# Reading an antibody interface, one side chain at a time

The target is a putative restriction endonuclease domain-containing protein from Cyanophyceae, possibly just one domain of it: MSPSDSLEDSQTKMREYIDNQVKLGWLINRKTRQVEIYRQEKPTQVLDSPTQLFGEDILPGFILNLQLVW

The starting binder is an antibody Fv: VH: QVQLVQSGAEVKKPGASVKVSCKASGYTSTDDVSSWVRQAPGQGIEWMGWIFSLNGQSNYAQKVQGRVTMTTDRSTSTAYMDLRSLRSDDTAVYYCARTPIYFGDNSVGLGIKDVWGQGTTVTVSS VL: DVVMTQSPLSLPVTLGQPASISCRSSQSLLYDEGITALNWFQQRPGQSPRRLIYKASRRDSGVPDRFSGSGSGTDFTLKISRVEAEDVGFYYCMQSIQLPLTFGGGTKVEIK

In silico complex, binder last:
């Protein structure tokens, strides 16, 4: 199973979650150090090597620190 | 099916403390956000704060800052709200609301439908 | 703190008729990229609050389609297209643009 196959599966699953009640989603790729942000009815946003992720209007004040993830 | 059960009603005197519990059933190793609001008799809803079980981050409304502590116990799936130095205007129904956070190997999902406890009446009178 | 002002405070309605509740915020609730941080909650008599609407206009899971939200910036409306007996209770707007989360004062919907 190649990394690109696993990534596509994760991306598809993430879009399914968004379609089924998740309001904000993050897909974290440790190999590329990229984060994909999924929002309802919006195109996926890609961040390069972010240090933090925020809960936006869904969980204002929520912060995920990515230093321990990378 | 997730259900939240809060601890029973409390009657307290001014200056005392109260600790309200909010136990989830139907959770298995799921992190969540536990939020607390209160509603004084005949009044609207006031947000008190929240705590994220993942990292223990908490945020409190300024009105209760310094008097409130929110904690979680992951082993029992229970969230707690401890309010100290009670005053008569703390008389209210206290509600917990919990929003599961989905964690996959490489993914996090936020804002799944929240679940509410039944409320805990706290009466502060002399 | 963001101040949320609702009107009316009391809204007597006839069964089957529409109901409309207004909410105004003291500052814009426009988050980033056209996301509006405005929520509506219902609290039936003797029950816990329940979210109906998020992002100003999106119904939460399981909310009947007779409930709709609209508005942007600082002015928002919750509509019930045909009021049913189970819709009796209090309705609150709530902003989620920043902490502390703040609610409007509430609107009591009752059958006249």
């Amino acid at each position: 199973m190649s990394p690109s196959d696993s990534l596509e599966d994760s991306q598809t699953k993430m879009r399914e979650y968004i379609d089924n009640q998740v309001k904000l989603g993050w897909l974290i790729n440790r190999k590329t150090r990229q984060v994909e942000i999924y929002r309802q009815e919006k195109p996926t946003q890609v961040l390069d090597s972010p240090t933090q992720l925020f809960g936006e209007d869904i969980l204002p004040g929520f912060i995920l620190n990515l230093q321990l993830v990378w | 099916q997730v259900q939240l059960v809060q601890s029973g009603a409390e009657v307290k005197k001014p200056g005392a403390s109260v600790k309200v519990s909010c136990k989830a059933s139907g959770y298995t190793s799921t992190d969540d956000v536990s939020s607390w609001v209160r509603q004084a008799p005949g009044q609207g809803i006031e947000w008190m704060g929240w705590i994220f079980s993942l990292n223990g981050q908490s945020n409190y409304a300024q009105k209760v800052q310094g008097r409130v502590t929110m904690t979680t116990d992951r082993s029992t799936s229970t969230a707690y709200m401890d309010l100290r130095s009670l005053r008569s205007d703390d008389t209210a129904v206290y509600y917990c609301a919990r929003t599961p956070i989905y964690f996959g190997d490489n993914s996090v999902g936020l804002g799944i439908k929240d679940v509410w406890g039944q409320g805990t009446t706290v009466t502060v009178s002399s | 703190d963001v101040v949320m002002t609702q009107s009316p405070l009391s809204l007597p309605v006839t069964l089957g008729q529409p109901a409309s509740i207004s909410c105004r915020s003291s500052q814009s609730l426009l988050y980033d990229e056209g996301i509006t941080a405005l929520n509506w909650f219902q609290q039936r008599p003797g029950q816990s609050p329940r979210r109906l609407i998020y992002k100003a206009s999106r119904r939460d899971s399981g909310v009947p389609d007779r409930f709709s939200g609209s508005g942007s910036g600082t002015d928002f409306t919750l509509k019930i297209s045909r009021v049913e007996a189970e819709d009796v209770g209090f309705y609150y707007c709530m902003q989620s643009i920043q902490l502390p989360l703040t609610f409007g004062g509430g609107t009591k919907v009752e059958i006249k």

Binder residues carry a VH or VL label, and unlabelled residues belong to the target. Numbering runs sequentially along each chain, with no antibody scheme. All structures and binding effects here are computed, not measured.

CDR-H3 pairs its backbone with the target strand running from K23 to I28. Nearby, VH V33, VH W50, VH F52 and VL L99 cover a hydrophobic patch formed by L59, P60 and F62. CDR-L1 and CDR-L2 face more polar ground, including Q40, E41, K42, E56 and D57.

Each mutant is built from and compared with the incumbent, the best design so far.

## The strand and its surroundings

Predicted binding by VH N106W/VL A37R falls far behind that of the starting design. VH N106 normally pairs with the I28 backbone and hydrogen bonds to R30, while VL A37 only grazes D57. Either larger side chain may be hard to fit, but the mutant has no reliable pose to inspect.

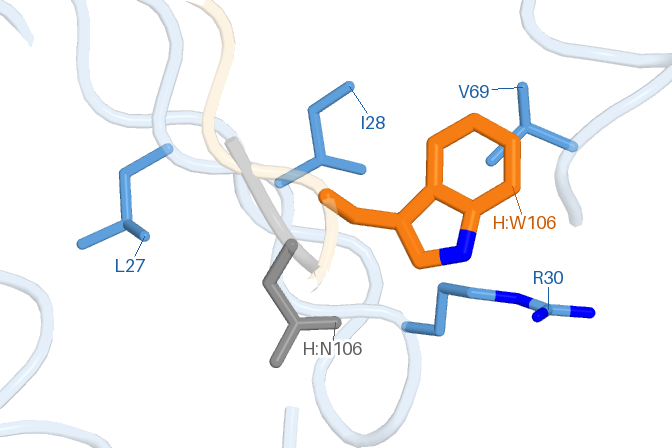
VH N106W near L27, I28, R30 and V69, with the old side chain gray, the new one orange and target residues blue. Here and below, any dashes link polar atoms that lie close in one sampled model; the description keeps to bonds found in a majority of the models.

Introducing VH Y102R/VL S61F is expected to leave binding about the same. The arginine still lies against Y17, though without the tyrosine's hydrogen bond, and the phenylalanine takes over the serine's contact with Q21. VL R58 also loses a hydrogen bond to Q40. The preserved packing may be enough, but a tie does not displace the incumbent.

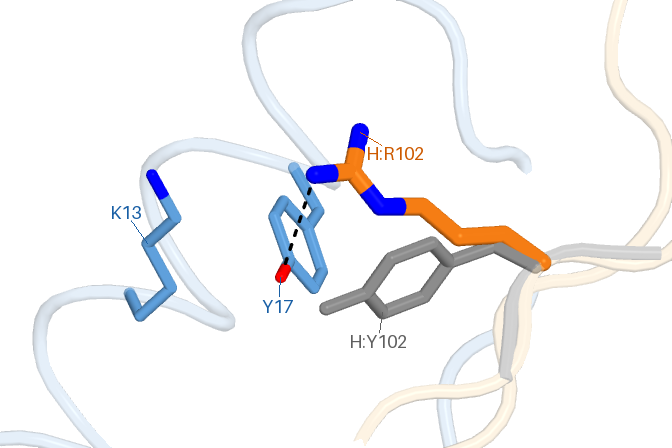
VH Y102R beside target K13 and Y17.

With VH G111D/VL I35T, modelled binding goes down. The aspartate trades glycine's backbone hydrogen bond to K23 for a salt bridge. The threonine stays against D57 and hydrogen bonds to K42, which also gains a salt bridge from VL D32. These polar contacts may not repay the cost of shedding water, or the glycine may matter to the loop's shape.

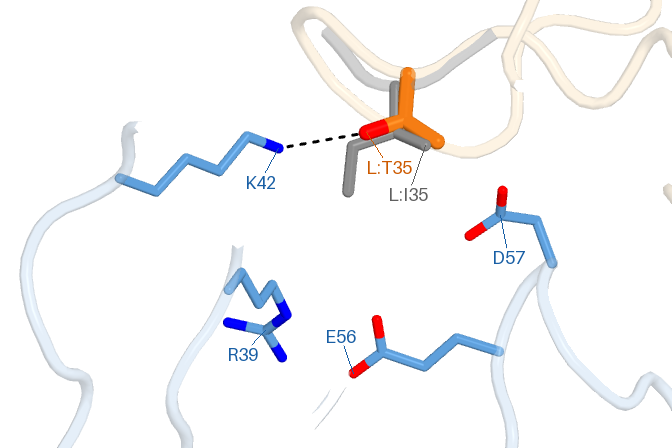
VL I35T among target R39, K42, E56 and D57.

If I had to sum up the prediction for VL S61D/L99F, it would be "much worse." VL D61 still meets Q21, but VL F99 fails to keep leucine's steady contact with P60. Although VL L101 picks up P60, hydrogen bonds from VH to G61 and R30 disappear. Perhaps the rigid ring fits poorly and shifts the interface.

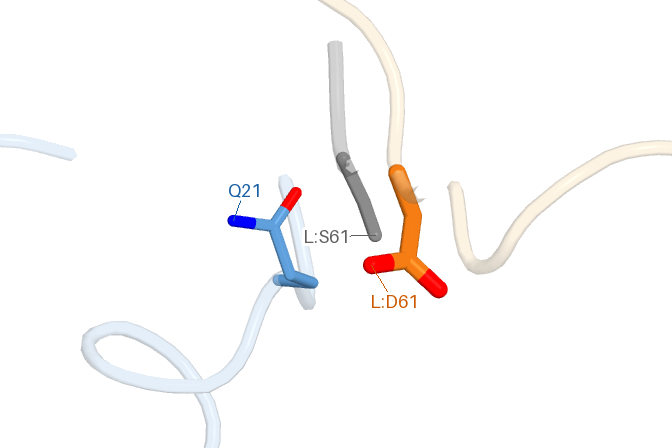
VL S61D next to target Q21.

It seems from the models that VH N59G/I112L binds about as strongly as the incumbent, so it is set aside. VH N59 has only a marginal contact with G61 to lose, and leucine rests on V22 as isoleucine does. Both substitutions leave the interface chemistry much as it is.

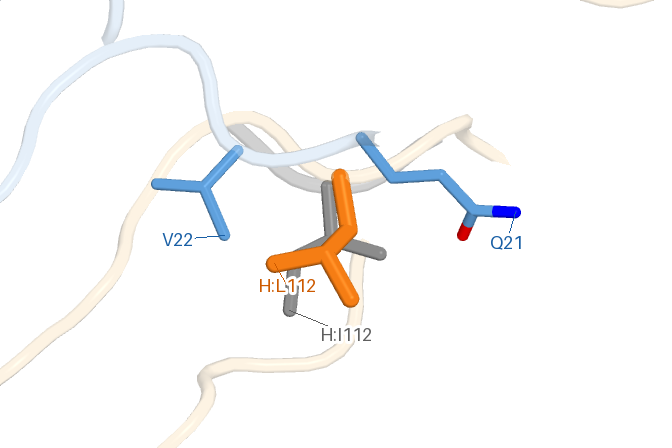
VH I112L beside target Q21 and V22.

VH D105Y/VL K55T goes down as a far worse binder in the prediction. The aspartate only skims R30, whereas the tyrosine reaches M1, S2, P3 and D5. Meanwhile, the threonine gives up lysine's salt bridge to D57, and VH G111 loses its hydrogen bond to K23. Contact with a possibly mobile chain end may be poor compensation.

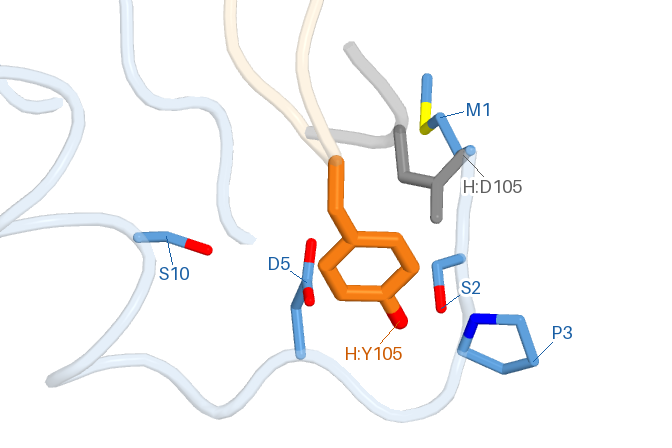
VH D105Y with target M1, S2, P3, D5 and S10.

Computed binding by VH G111D/I112P trails the incumbent by a wide margin. A salt bridge again replaces the backbone hydrogen bond to K23, and the proline contacts K23 and I58 instead of V22. Replacing flexible glycine and putting a restrictive proline beside it plausibly strains the end of the paired strand.

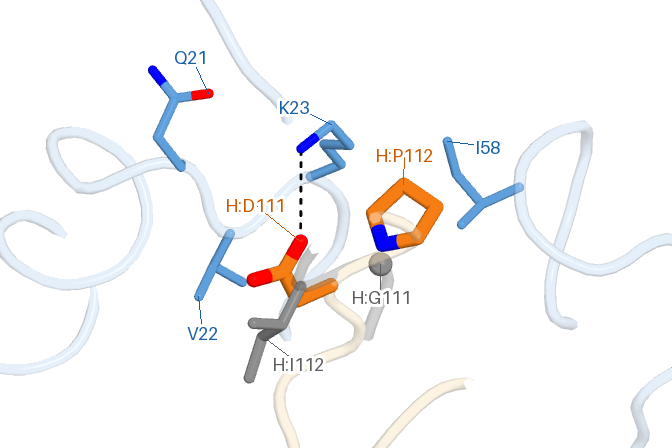
VH G111D/I112P with target Q21, V22, K23 and I58.

## The hydrophobic patch and the flanks of CDR-H3

Introducing VH F52N/L110F is predicted to lower binding. VH F110 keeps leucine's backbone bonds and its contacts with L24, W26 and L59, and adds F62. VH N52 still touches F62, but offers a small polar group in place of an aromatic ring. Poorer hydrophobic cover there, or crowding by VH F110, could explain the loss.

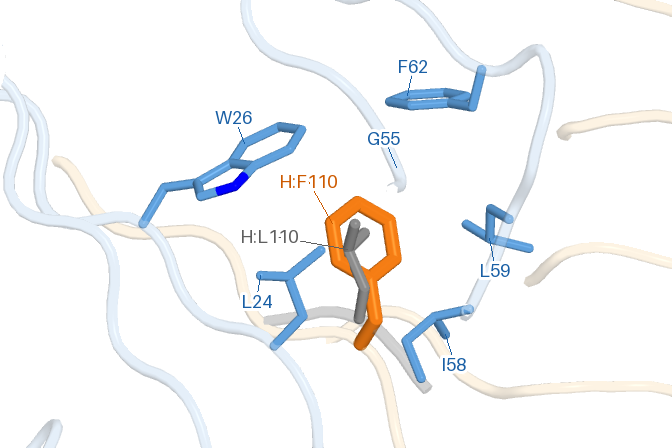
VH L110F among target L24, W26, G55, I58, L59 and F62.

VL Y31E/S96F on the binder sends predicted binding sharply down. In the incumbent, VL Y31 leans on E56, while VL S96 hydrogen bonds to the D57 backbone and touches P60. Phenylalanine cannot make that side-chain bond and needs more room, and glutamate brings negative charge toward an acidic loop. With no dependable pose, both explanations remain guesses.

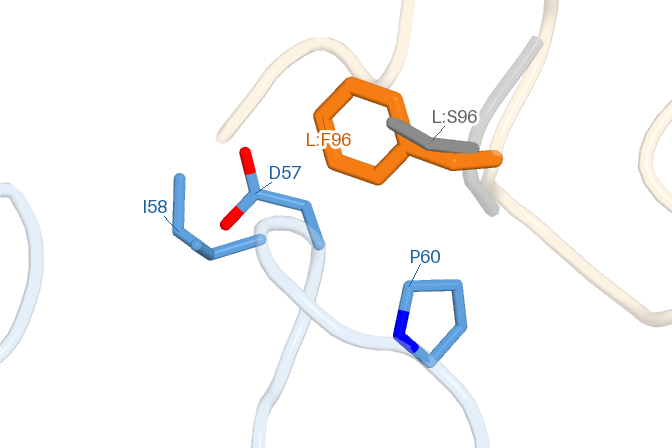
VL S96F laid onto the incumbent's pose, near target D57, I58 and P60.

In short, the forecast for VH S107L/VL A37R is "far worse." The serine sits lightly against M14, W26 and L27, and the alanine against D57, but their replacements cannot be placed with confidence. Both mutants containing VL A37R share this problem, which casts suspicion on the arginine without clearing its partners.

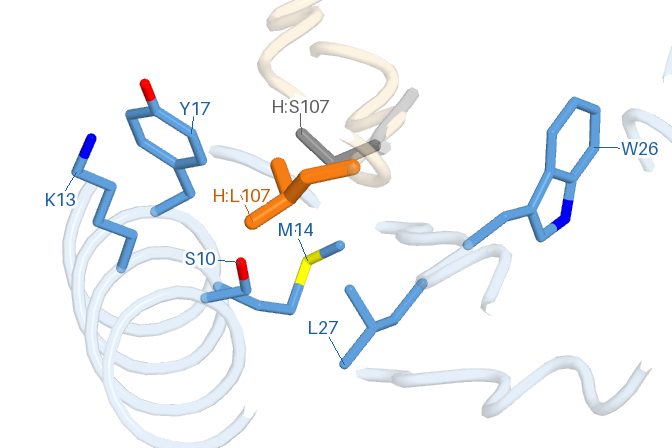
VH S107L near target S10, K13, M14, Y17, W26 and L27.

VH Q57Y/G111Y appears in the models to bind less strongly than the incumbent. VH Y57 loses glutamine's hydrogen bond to the G61 backbone. VH Y111 gives up the backbone bond to K23 and lies on Q21 and V22, while VH I112 leaves V22 and VL D60 loses its salt bridge to K23. A side chain in place of this glycine may simply get in its neighbours' way.

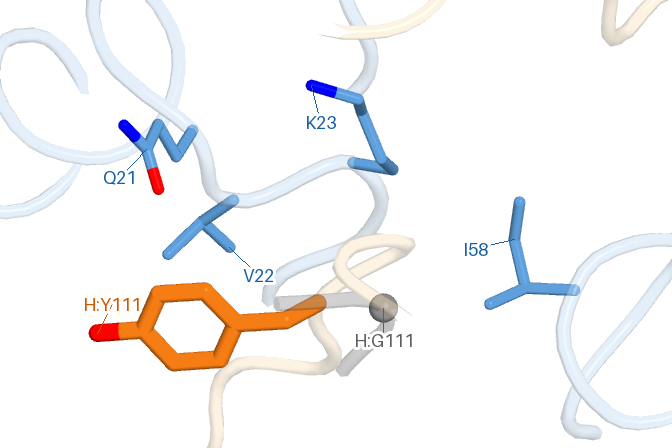
VH G111Y with target Q21, V22, K23 and I58.

## CDR-L1 and the surface around V22

The note on VH I112L/VL E33Y reads "predicted better binder," and it becomes the incumbent. The leucine touches Q21 as well as V22. The tyrosine keeps the backbone hydrogen bond to K42 and adds packing against R39 and Q45, whose long side chains can lie along an aromatic ring. Since VH I112L appears earlier in a neutral pair, the tyrosine is the likelier contributor, though neither is tested alone.

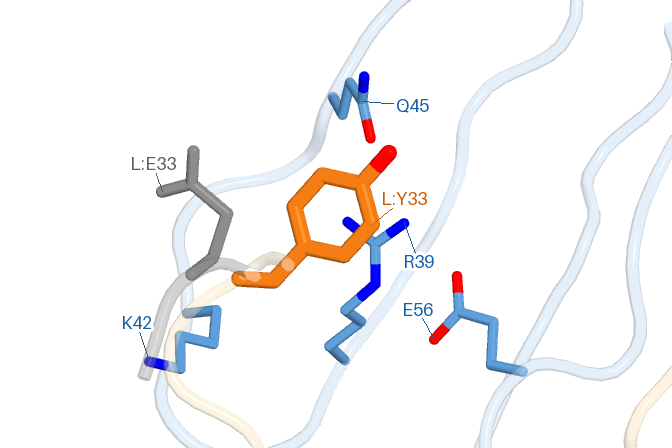
VL E33Y among target R39, K42, Q45 and E56.

Predicted binding by VH G109L/VL Y31D surpasses that of the new incumbent, and both substitutions carry forward. Where glycine hardly reaches the target, leucine nestles against M14, Y17 and V22. The aspartate looks less comfortable, exchanging tyrosine's contact with E56 for a negative charge near E56 and D57, and the salt bridge from VL K55 to D57 is lost. Burying more hydrophobic surface may outweigh that repulsion.

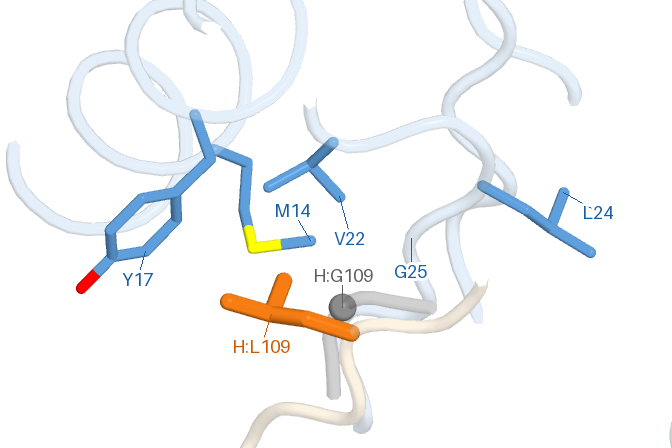
VH G109L with target M14, Y17, V22, L24 and G25.

With VH V33M/VL D31Y, computed binding is flat and the incumbent stays. Methionine contacts L59 as valine does, the restored tyrosine returns to E56, and VL K55 regains its salt bridge. Removing the aspartate at no evident cost points to VH G109L as the source of the previous gain, although VH V33M could be masking an effect.

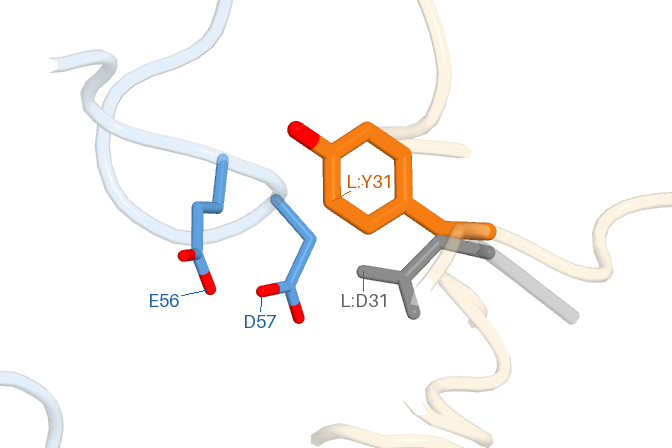
VL D31Y beside target E56 and D57.

## Aromatic contacts at Q40 and F62

My one-word summary of the prediction for VL Y54F/L101P is "neutral," and neither substitution is kept. Phenylalanine holds on to K23 and Q40 without tyrosine's hydrogen bond, suggesting that the ring matters more than the hydroxyl. Proline largely lets go of leucine's contact with P60, while VL K55 trades hydrogen bonds to K23 and Q40 for a salt bridge to D57.

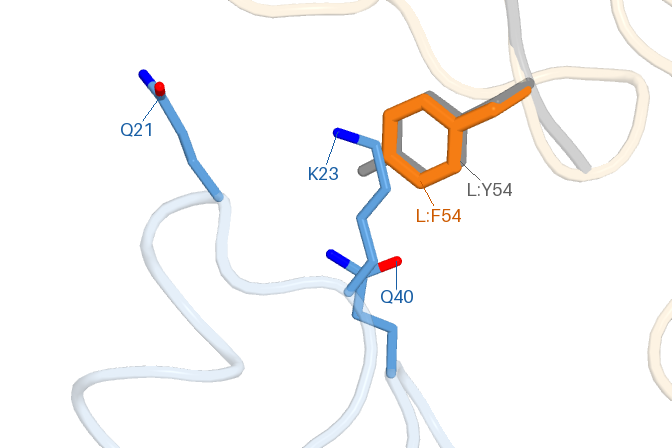
VL Y54F with target Q21, K23 and Q40.

VH F52Y/VL G34W seems, as modelled, to bind about as strongly as the incumbent, which remains in place. Tyrosine preserves the aromatic contact with F62. Tryptophan makes the same backbone hydrogen bond to K42 as glycine, and its large ring finds no additional partner on the target.

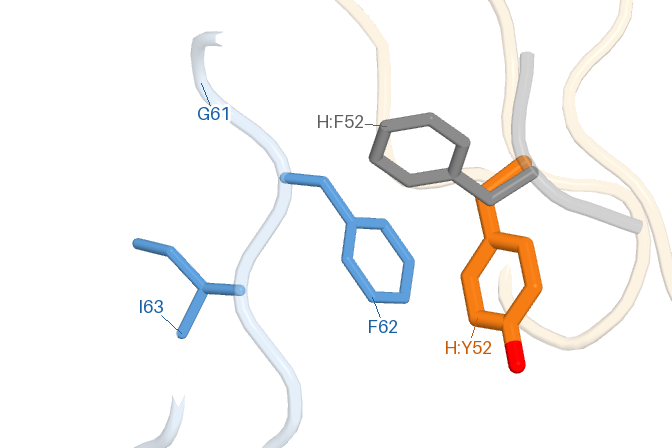
VH F52Y beside target G61, F62 and I63.

## The interface as a whole

The best design carries VH G109L/I112L and VL Y31D/E33Y. It has a confidently modelled interface and is predicted to bind far better than the starting Fv.

Its sequence is: VH: QVQLVQSGAEVKKPGASVKVSCKASGYTSTDDVSSWVRQAPGQGIEWMGWIFSLNGQSNYAQKVQGRVTMTTDRSTSTAYMDLRSLRSDDTAVYYCARTPIYFGDNSVLLGLKDVWGQGTTVTVSS VL: DVVMTQSPLSLPVTLGQPASISCRSSQSLLDDYGITALNWFQQRPGQSPRRLIYKASRRDSGVPDRFSGSGSGTDFTLKISRVEAEDVGFYYCMQSIQLPLTFGGGTKVEIK

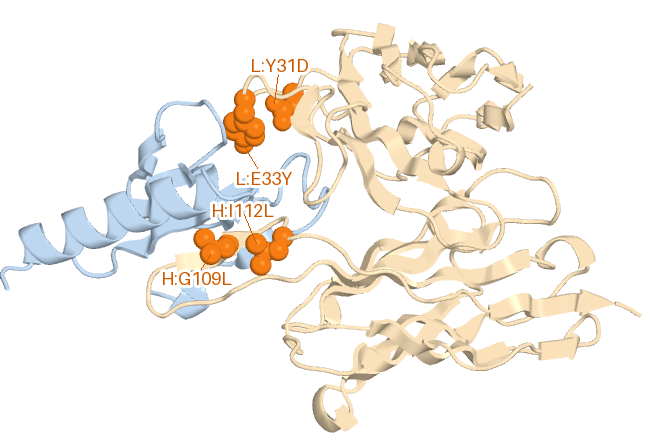
The final complex, with the target pale blue, the binder pale orange and side chains that differ from the start as orange spheres.

The predictions favor a CDR-H3 that stays paired with the target strand through the backbones of VH N106, VH V108 and VH L110. Around that pairing they favor aliphatic side chains: leucine at VH 109 against M14, Y17 and V22, leucine at VH 110 against L24 and W26, and leucine or isoleucine at VH 112. Glycine is the safest choice at VH 111, since every mutant replacing it fares worse, albeit always with a second substitution.

Aromatic rings appear to suit VH 52 against F62, VL 54 against K23 and Q40, and VL 33 against R39. The best design also keeps VH W50 over L59 and P60, and salt bridges from VL R58 to E41 and VL D60 to K23. Its aspartate at VL 31 looks tolerated rather than required.

Near D57 and P60, the models favor keeping VL A37 and VL S96 small, VL K55 basic and VL L99 aliphatic. Avoid extra bulk there, and be wary of new contacts that come at the cost of the backbone hydrogen bonds along the strand.